# Side-chain replacements in a nanobody against a Paenibacillus MPN domain-containing protein

The target, an MPN domain-containing protein from Paenibacillus (possibly one domain of it): MTAFQGNLQPIKLNASVQQALGKHMLTCYPHEACGVLLGAAAAGGMRIDRYLPMRNVAPDPLHAFVPDPQEWVAALYLKPAPVGIFHSHPHTAPWPSSADIRGLSSLGAEFQVYLIGSPGLSSSAPRLNGFLIGRHLDANGKPSCTLLQSTLTLC

The starting binder, a nanobody: QVQLVESGGGMVQPGGSLRLSCAASGFTDWHFLNSWVRRAPGKGPEWVSTIYEDTGPKDYADSVKGRFTISRDNAKNTLYLQMNSLKPEDTALYYCAKWDFTGGSFEMYWGQGTQVTVSS

The two are predicted to dock like this:
Amino acid sequence: MTAFQGNLQPIKLNASVQQALGKHMLTCYPHEACGVLLGAAAAGGMRIDRYLPMRNVAPDPLHAFVPDPQEWVAALYLKPAPVGIFHSHPHTAPWPSSADIRGLSSLGAEFQVYLIGSPGLSSSAPRLNGFLIGRHLDANGKPSCTLLQSTLTLC
Amino acid sequence: QVQLVESGGGMVQPGGSLRLSCAASGFTDWHFLNSWVRRAPGKGPEWVSTIYEDTGPKDYADSVKGRFTISRDNAKNTLYLQMNSLKPEDTALYYCAKWDFTGGSFEMYWGQGTQVTVSS
Repeated sequence: MTAFQGNLQPIKLNASVQQALGKHMLTCYPHEACGVLLGAAAAGGMRIDRYLPMRNVAPDPLHAFVPDPQEWVAALYLKPAPVGIFHSHPHTAPWPSSADIRGLSSLGAEFQVYLIGSPGLSSSAPRLNGFLIGRHLDANGKPSCTLLQSTLTLC
Repeated sequence: QVQLVESGGGMVQPGGSLRLSCAASGFTDWHFLNSWVRRAPGKGPEWVSTIYEDTGPKDYADSVKGRFTISRDNAKNTLYLQMNSLKPEDTALYYCAKWDFTGGSFEMYWGQGTQVTVSS
């Protein structure tokens, strides 16, 4: 089998989702913002239709996120369906930490998109990076997950 | 190995009571968030209740407030749901869920569920 190196699907955001993500990051600052992305696979990539902001109930919300259990459960049966998760890095660049990677295996297979944002500390718009969740088996046959950066496309 | 095992379900008449238990093992941080979630036939999951770490707040869905009480016994690693004044609409498969904060991000675990049936 060839190595996993296929072309990555782009992640498509509409303007209302981008605006909601930016607003939530600023509202939560200096705490991490988090929430769920609703959408579907579509021709030309993963389409994100809505962002559901959620309360961060982590014990240390300055450095971590835990979505509120009530809001998380409510999202599981929505239409369009959950396809991704978002959280912010209020003080660092929007790149995944090792802790972010370790948390991936608990997400159900319907979660394919991972967005990380930084709220920007100037007059600039917030910054977003998009990732696809790659799911594999490690050498011991156990689940292992990675984040693969993909293109964000405004639609 | 992480496990959550629910028990205590069964059949009961309207107005009756049941106490559900959820035994947990294999967790490094048992005291973090614990929840009860239910799924009625043909419906999606419905959040029921959450108890936060230590003596933190207890939250309930509006549909169960005043009738259900969540609690836990940290010495036994066991979560409970006392269900009083049961109604036919409480009929569902009840799951124990735990939000584990290992490694900086949350992880969510579910049990297999215990059936509660309320019928006359």

Residues are numbered sequentially along each chain, not by an antibody scheme. All structures and changes in binding came from computation rather than measurement.

The site comprised a target loop running from Arg55 to Asp68, a helix bearing Pro69, Trp72 and Val73, and a second helical stretch from Ala99 to Ser106. The binder's framework lay against Val73, its CDR1 and CDR2 loops met the target loop, and CDR3 reached all three parts.

## Y52E

Binder Tyr52, in CDR2, hydrogen-bonded to target Arg55 and lay against Val57. Between Y52E and the starting design, the predicted advantage lay heavily with the start. The variant could not be placed reliably on the target. Glutamate might have paired with arginine, but apparently could not stand in for the aromatic ring.

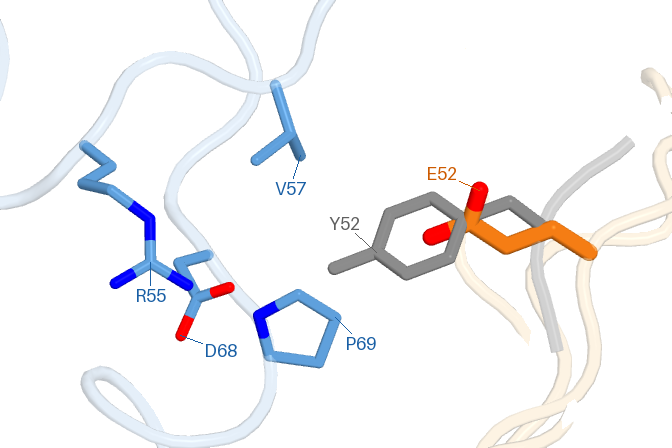
Y52E, with the old side chain gray, the new one orange, and target Arg55, Val57, Asp68 and Pro69 blue. Each close-up shows one of several predicted models, with close polar atoms joined by dashes; the text follows the consensus of the predictions, so the two can differ.

## F106L

Binder Phe106, in CDR3, nestled among target Phe65, Val66, Pro67, Trp72 and Ile85. F106L was predicted to leave the binder holding far less tightly. No dependable complex emerged, suggesting that this hydrophobic patch needed more than a smaller aliphatic side chain could supply.

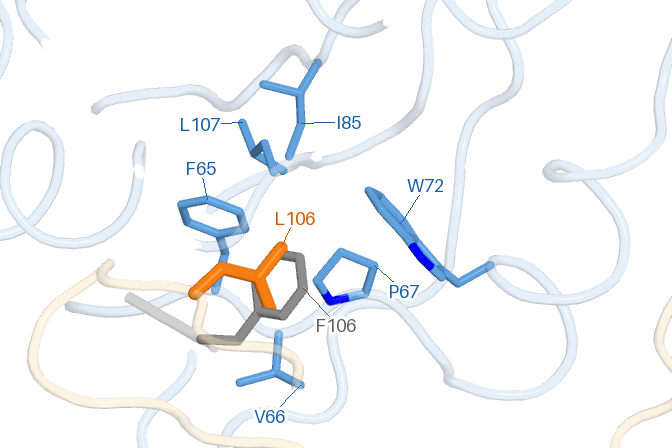
F106L among target Phe65, Val66, Pro67, Trp72 and Ile85.

## E107S

Binder Glu107, in CDR3, rested against target Ser106. The modelled interaction benefited from E107S, and this variant became the best design so far.

Serine only grazed target Arg102, Gly103 and Ser106, but other contacts shifted. Binder Trp99 and Ser105 gained hydrogen bonds to the target backbone at Pro67 and Ala99, respectively, and binder Trp47 met target Pro69, while the bond from Tyr52 to target Arg55 disappeared. The smaller residue may have let CDR3 settle more closely.

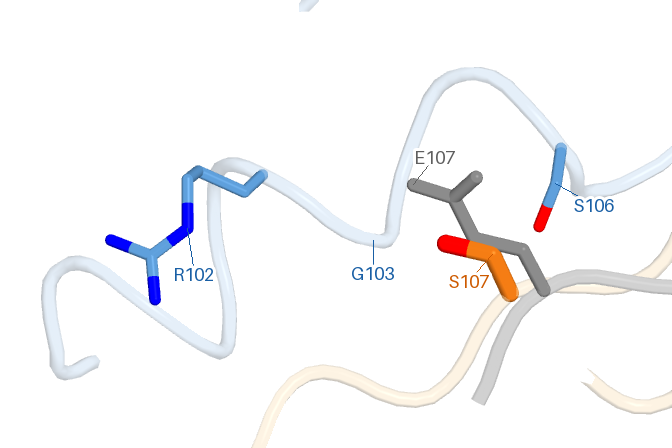
E107S beside target Arg102, Gly103 and Ser106.

## L33V, T50S, S105D and F106Y

Binder Leu33 (CDR1) contacted target Pro69, which Thr50 (CDR2) brushed. In CDR3, Ser105 hydrogen-bonded to the target backbone at Ala99 and Gly103, and Phe106 covered target Phe65 through Pro67. In this variant, the computed interaction was greatly weakened. With no credible arrangement of the complex, the loss could not be assigned to any one replacement.

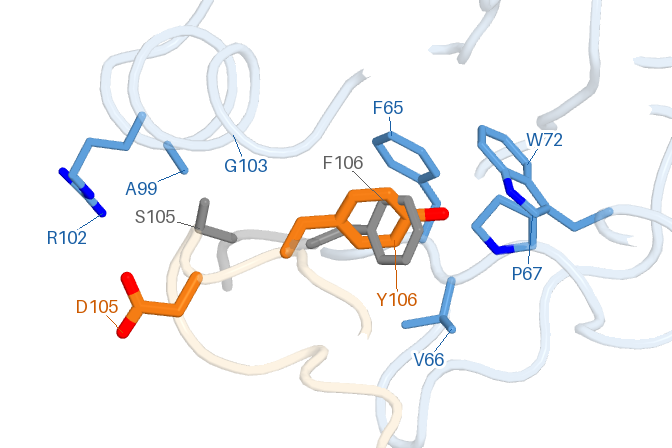
F106Y and S105D near target Phe65, Pro67, Ala99 and Arg102.

## S105A

Besides its two hydrogen bonds, binder Ser105 pressed against target Ala99 and Arg102. S105A gave roughly equal predicted affinity and was not kept. Alanine retained only the contact with Ala99, so the serine's bonds seemed to contribute little overall.

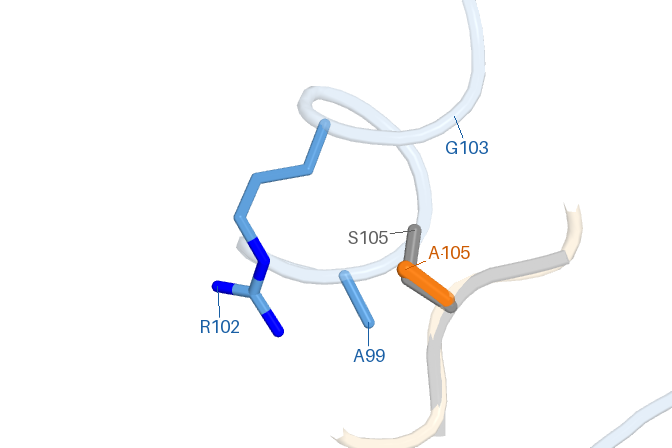
S105A beside target Ala99, Arg102 and Gly103.

## S105F

S105F put a large ring in place of the same serine, beside the target's second helix. The expected effect on binding was about neutral, and serine stayed. Phenylalanine lay against target Ala99 and Gly103, while the binder's Gly103 and Met108 lost backbone hydrogen bonds to target Arg102 and Ser106. Nonpolar contact may have offset those losses.

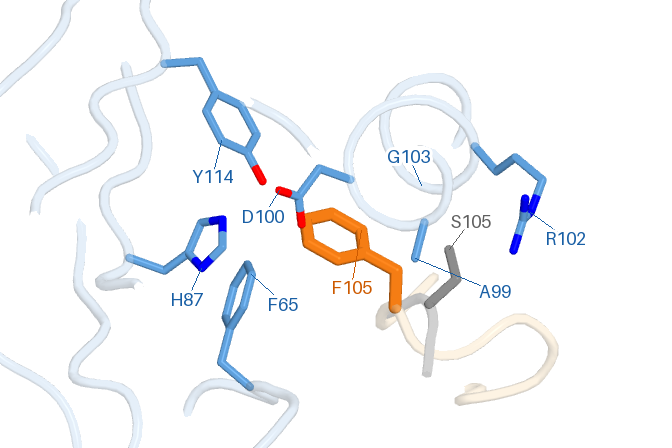
S105F near target Ala99, Asp100, Arg102 and Gly103.

## S35T

Binder Ser35, in CDR1, made only glancing contact with target Pro69. Against the best design so far, S35T held the predicted advantage and was carried forward with E107S.

Threonine touched Pro69 just as lightly, so the local contacts did not explain the gain. Binder Tyr52 acquired a hydrogen bond to target Asp68, possibly reflecting a small adjustment around the added methyl group.

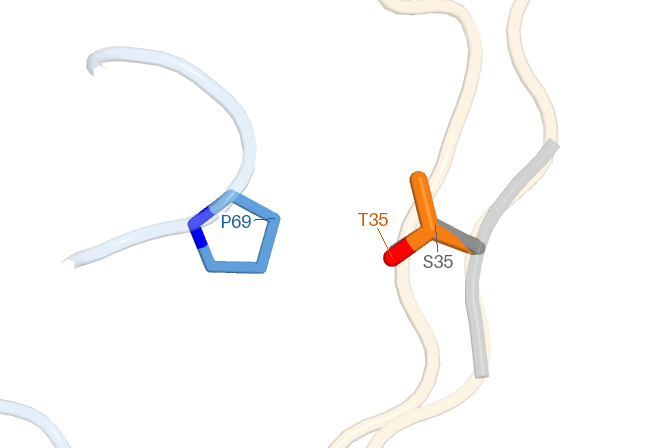
S35T beside target Pro69.

## W99L

Binder Trp99, in CDR3, lay against target Val66, Pro69 and Trp72 and hydrogen-bonded to the backbone of Pro67. By prediction, W99L left the binder attached far less tightly. No trustworthy binding geometry was found; leucine probably lacked the broad, flat surface to span these residues.

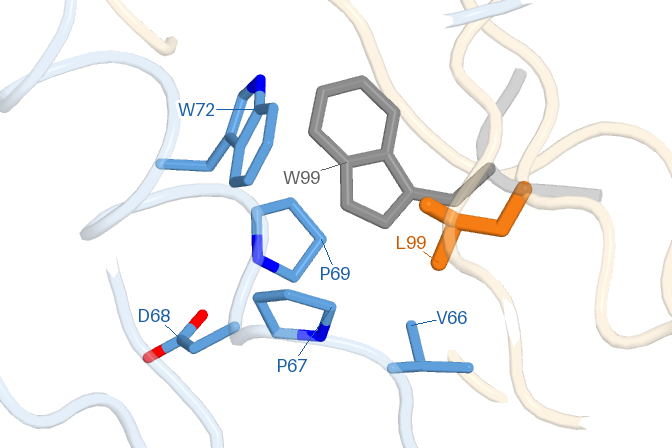
W99L near target Val66, Pro67, Pro69 and Trp72.

## S105K

Binder Ser105 still bonded to the target backbone at Ala99 and Gly103. The modelled interaction suffered with S105K. Lysine gave up both bonds and leaned on target Arg102, where like charges may have repelled. Elsewhere, binder Phe106 gained contact with target Trp72, and binder Phe101 parted from target Ala58.

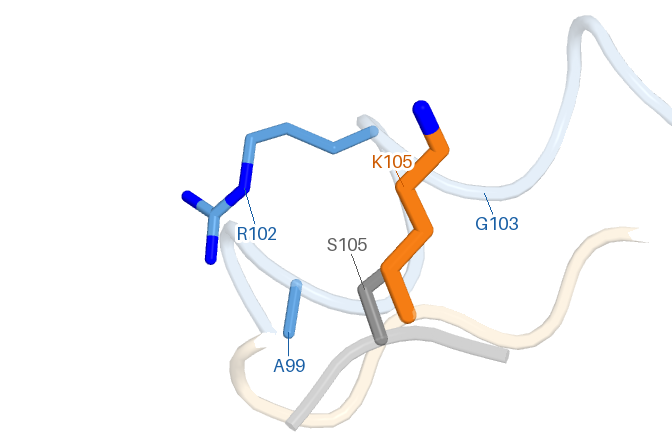
S105K beside target Ala99, Arg102 and Gly103.

## F106G

F106G removed the binder ring that covered target Phe65, Val66 and Pro67. In this variant, the predicted interaction was severely weakened. Glycine scarcely reached Phe65 and Pro67, and the binder's Phe101, Gly103 and Ser105 also lost contacts. The ring therefore appeared both to cover the patch and to steady its own loop.

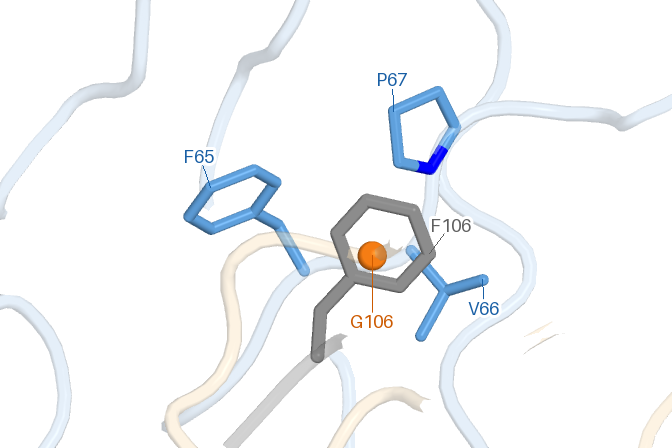
F106G beside target Phe65, Val66 and Pro67.

## T50M, F101W, G104Y and M108K

Binder Thr50 skimmed target Pro69. In CDR3, Phe101 contacted target Ala58, Pro59, Ala64 and Val66; Gly104 grazed target Ala64 and Ala99; and Met108 touched target Trp72 while its backbone bonded to Ser106. Together, the replacements brought a large loss of predicted affinity and no reliable complex. Crowding by larger side chains was plausible, but none was tested alone.

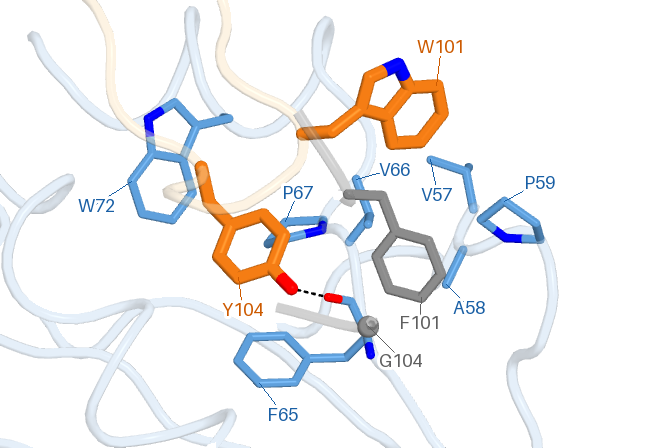
F101W and G104Y near target Ala58, Pro59, Phe65 and Val66.

## F106Y

F106Y, now made alone, added a hydroxyl to the binder ring lying on target Phe65 through Pro67. The computed effect was strongly unfavorable for binding, and the binder's placement became uncertain. The nonpolar patch may have offered the hydroxyl neither room nor a partner. This replacement could have sufficed to spoil the earlier combination containing it.

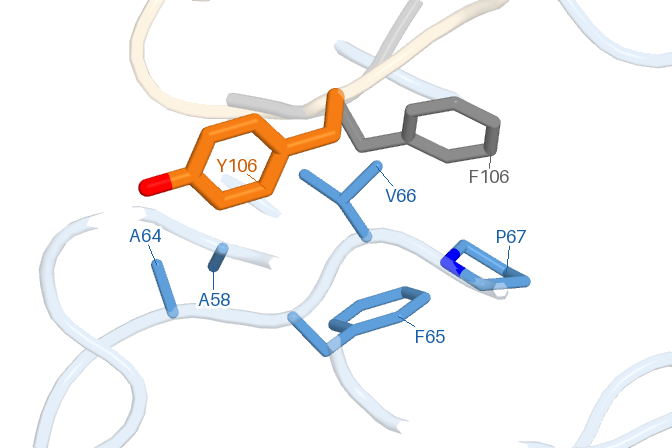
F106Y near target Ala64, Phe65, Val66 and Pro67.

## F32D, L33A, W99F and S107G

In the binder's CDR1, Phe32 rested on target Pro59 and Leu33 on target Pro69. Binder Trp99 spanned target Val66, Pro69 and Trp72, while binder Ser107 brushed the second helix. The predicted comparison favored the best design so far by a wide margin.

Asp32 found no lasting contact, Ala33 and Gly107 hardly reached the target, and Phe99 kept the packing but lost the bond to target Pro67. Reduced hydrophobic contact from CDR1 or a looser CDR3 could have contributed.

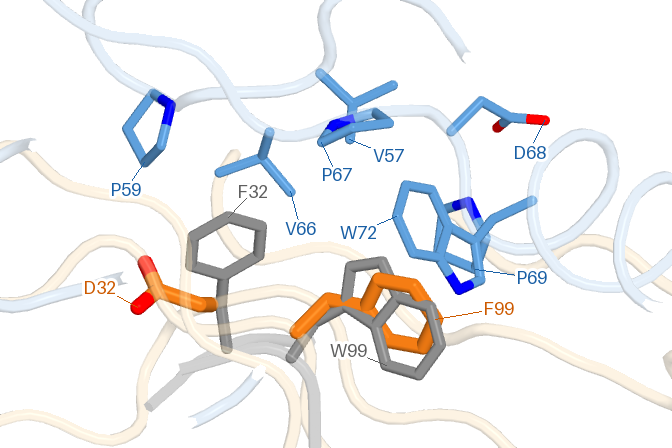
W99F and F32D near target Pro59, Val66, Pro69 and Trp72.

## W99F

W99F alone exchanged the binder's indole, with its hydrogen bond to target Pro67, for a smaller ring. It was predicted to leave binding about as tight and was not adopted.

Phenylalanine still touched target Val66, Pro69 and Trp72. Hydrogen bonds from CDR3 shifted away from target Pro67, Ala99 and Arg102 to Phe65 and Asp100. Set beside W99L, this suggested that an aromatic face mattered more than the indole's bond.

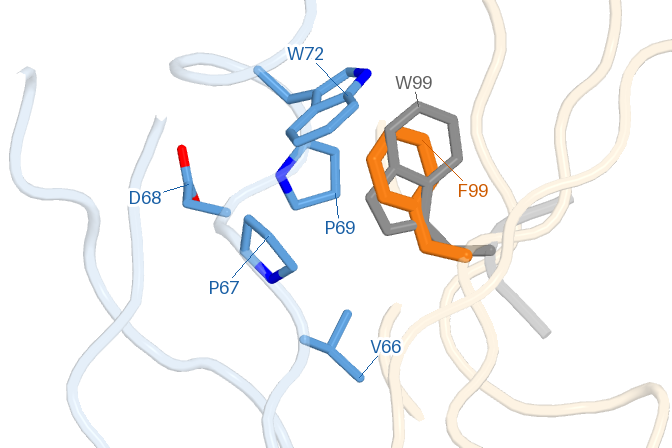
W99F near target Val66, Pro67, Pro69 and Trp72.

## S105Q

S105Q lengthened the binder residue that bonded to target Ala99 and Gly103. The computed interaction suffered. Glutamine hydrogen-bonded to both backbone and side chain of target Arg102, but binder Gly103 lost its bond to that arginine, and binder Trp47 left target Pro69. As with lysine, a long, flexible side chain engaging Arg102 may have disturbed the wider fit.

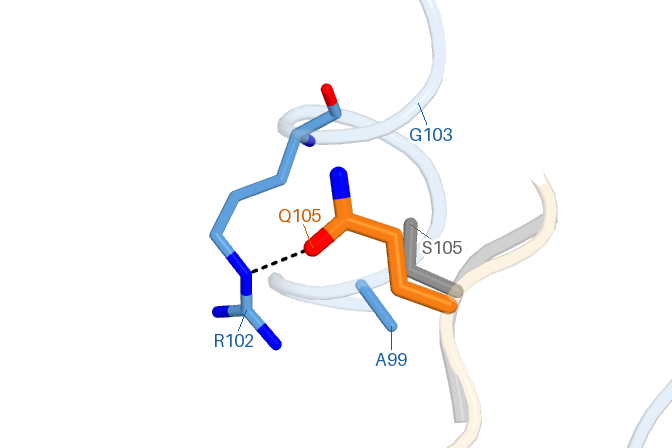
S105Q beside target Ala99, Arg102 and Gly103.

## P57T, W99F, T102D and M108V

Binder Pro57 (CDR2) and Thr102 (CDR3) had no persistent target contacts, whereas binder Trp99 and Met108 both touched target Trp72. In this variant, the predicted interaction was strengthened, and all four replacements were kept.

Binder Asp102 formed a salt bridge with target Arg102, while Thr57 still lacked a steady partner. Phe99 lay against target Pro69 and Trp72, and Val108 retained only the backbone bond to target Ser106. Contacts with target Pro59 and Pro69 passed from binder Phe32 and Leu33 to Glu53 and Thr50. The charge pair was a plausible contributor, but no variant isolated it.

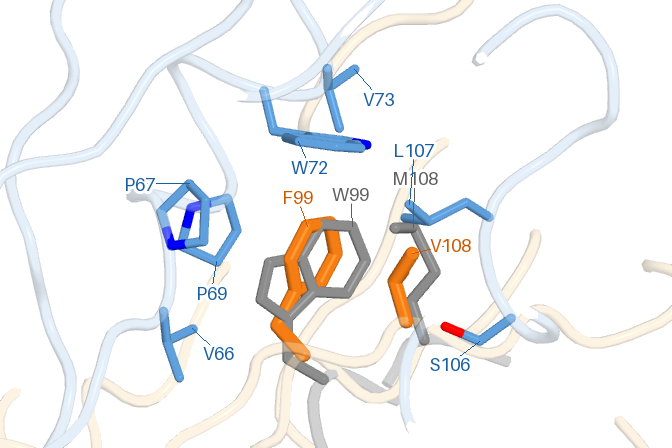
W99F and M108V near target Pro69, Trp72 and Ser106.

## The resulting design and the target's preferences

The best design overall carried S35T, P57T, W99F, T102D, E107S and M108V. It was predicted to bind far better than the start, through a confidently modelled interface.

Its sequence: QVQLVESGGGMVQPGGSLRLSCAASGFTDWHFLNTWVRRAPGKGPEWVSTIYEDTGTKDYADSVKGRFTISRDNAKNTLYLQMNSLKPEDTALYYCAKFDFDGGSFSVYWGQGTQVTVSS

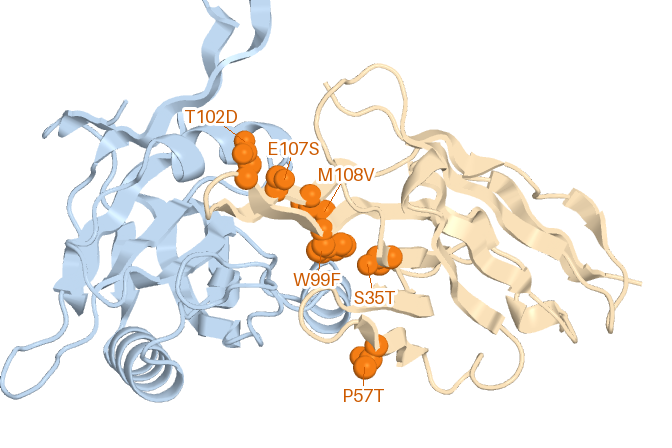
The final complex, with the target pale blue, the binder pale orange and the replaced side chains as orange spheres.

The predictions favored an aromatic core in the binder: Phe106 on the target patch around Phe65 and Pro67, phenylalanine or tryptophan at 99 against target Pro69 and Trp72, and Tyr52 beside target Val57 and Asp68. Binder Phe101 also covered the target loop, and framework Val37, Pro45 and Trp47 surrounded target Val73, though none was tested individually.

Around this core, they favored threonine at binder position 35 and serine at 107, with aspartate at 102 facing target Arg102 as part of a combination. Binder position 105 accepted serine, alanine or phenylalanine. The predictions argued against lysine or glutamine there, glutamate at 52, leucine at 99, and leucine, glycine or even tyrosine at 106.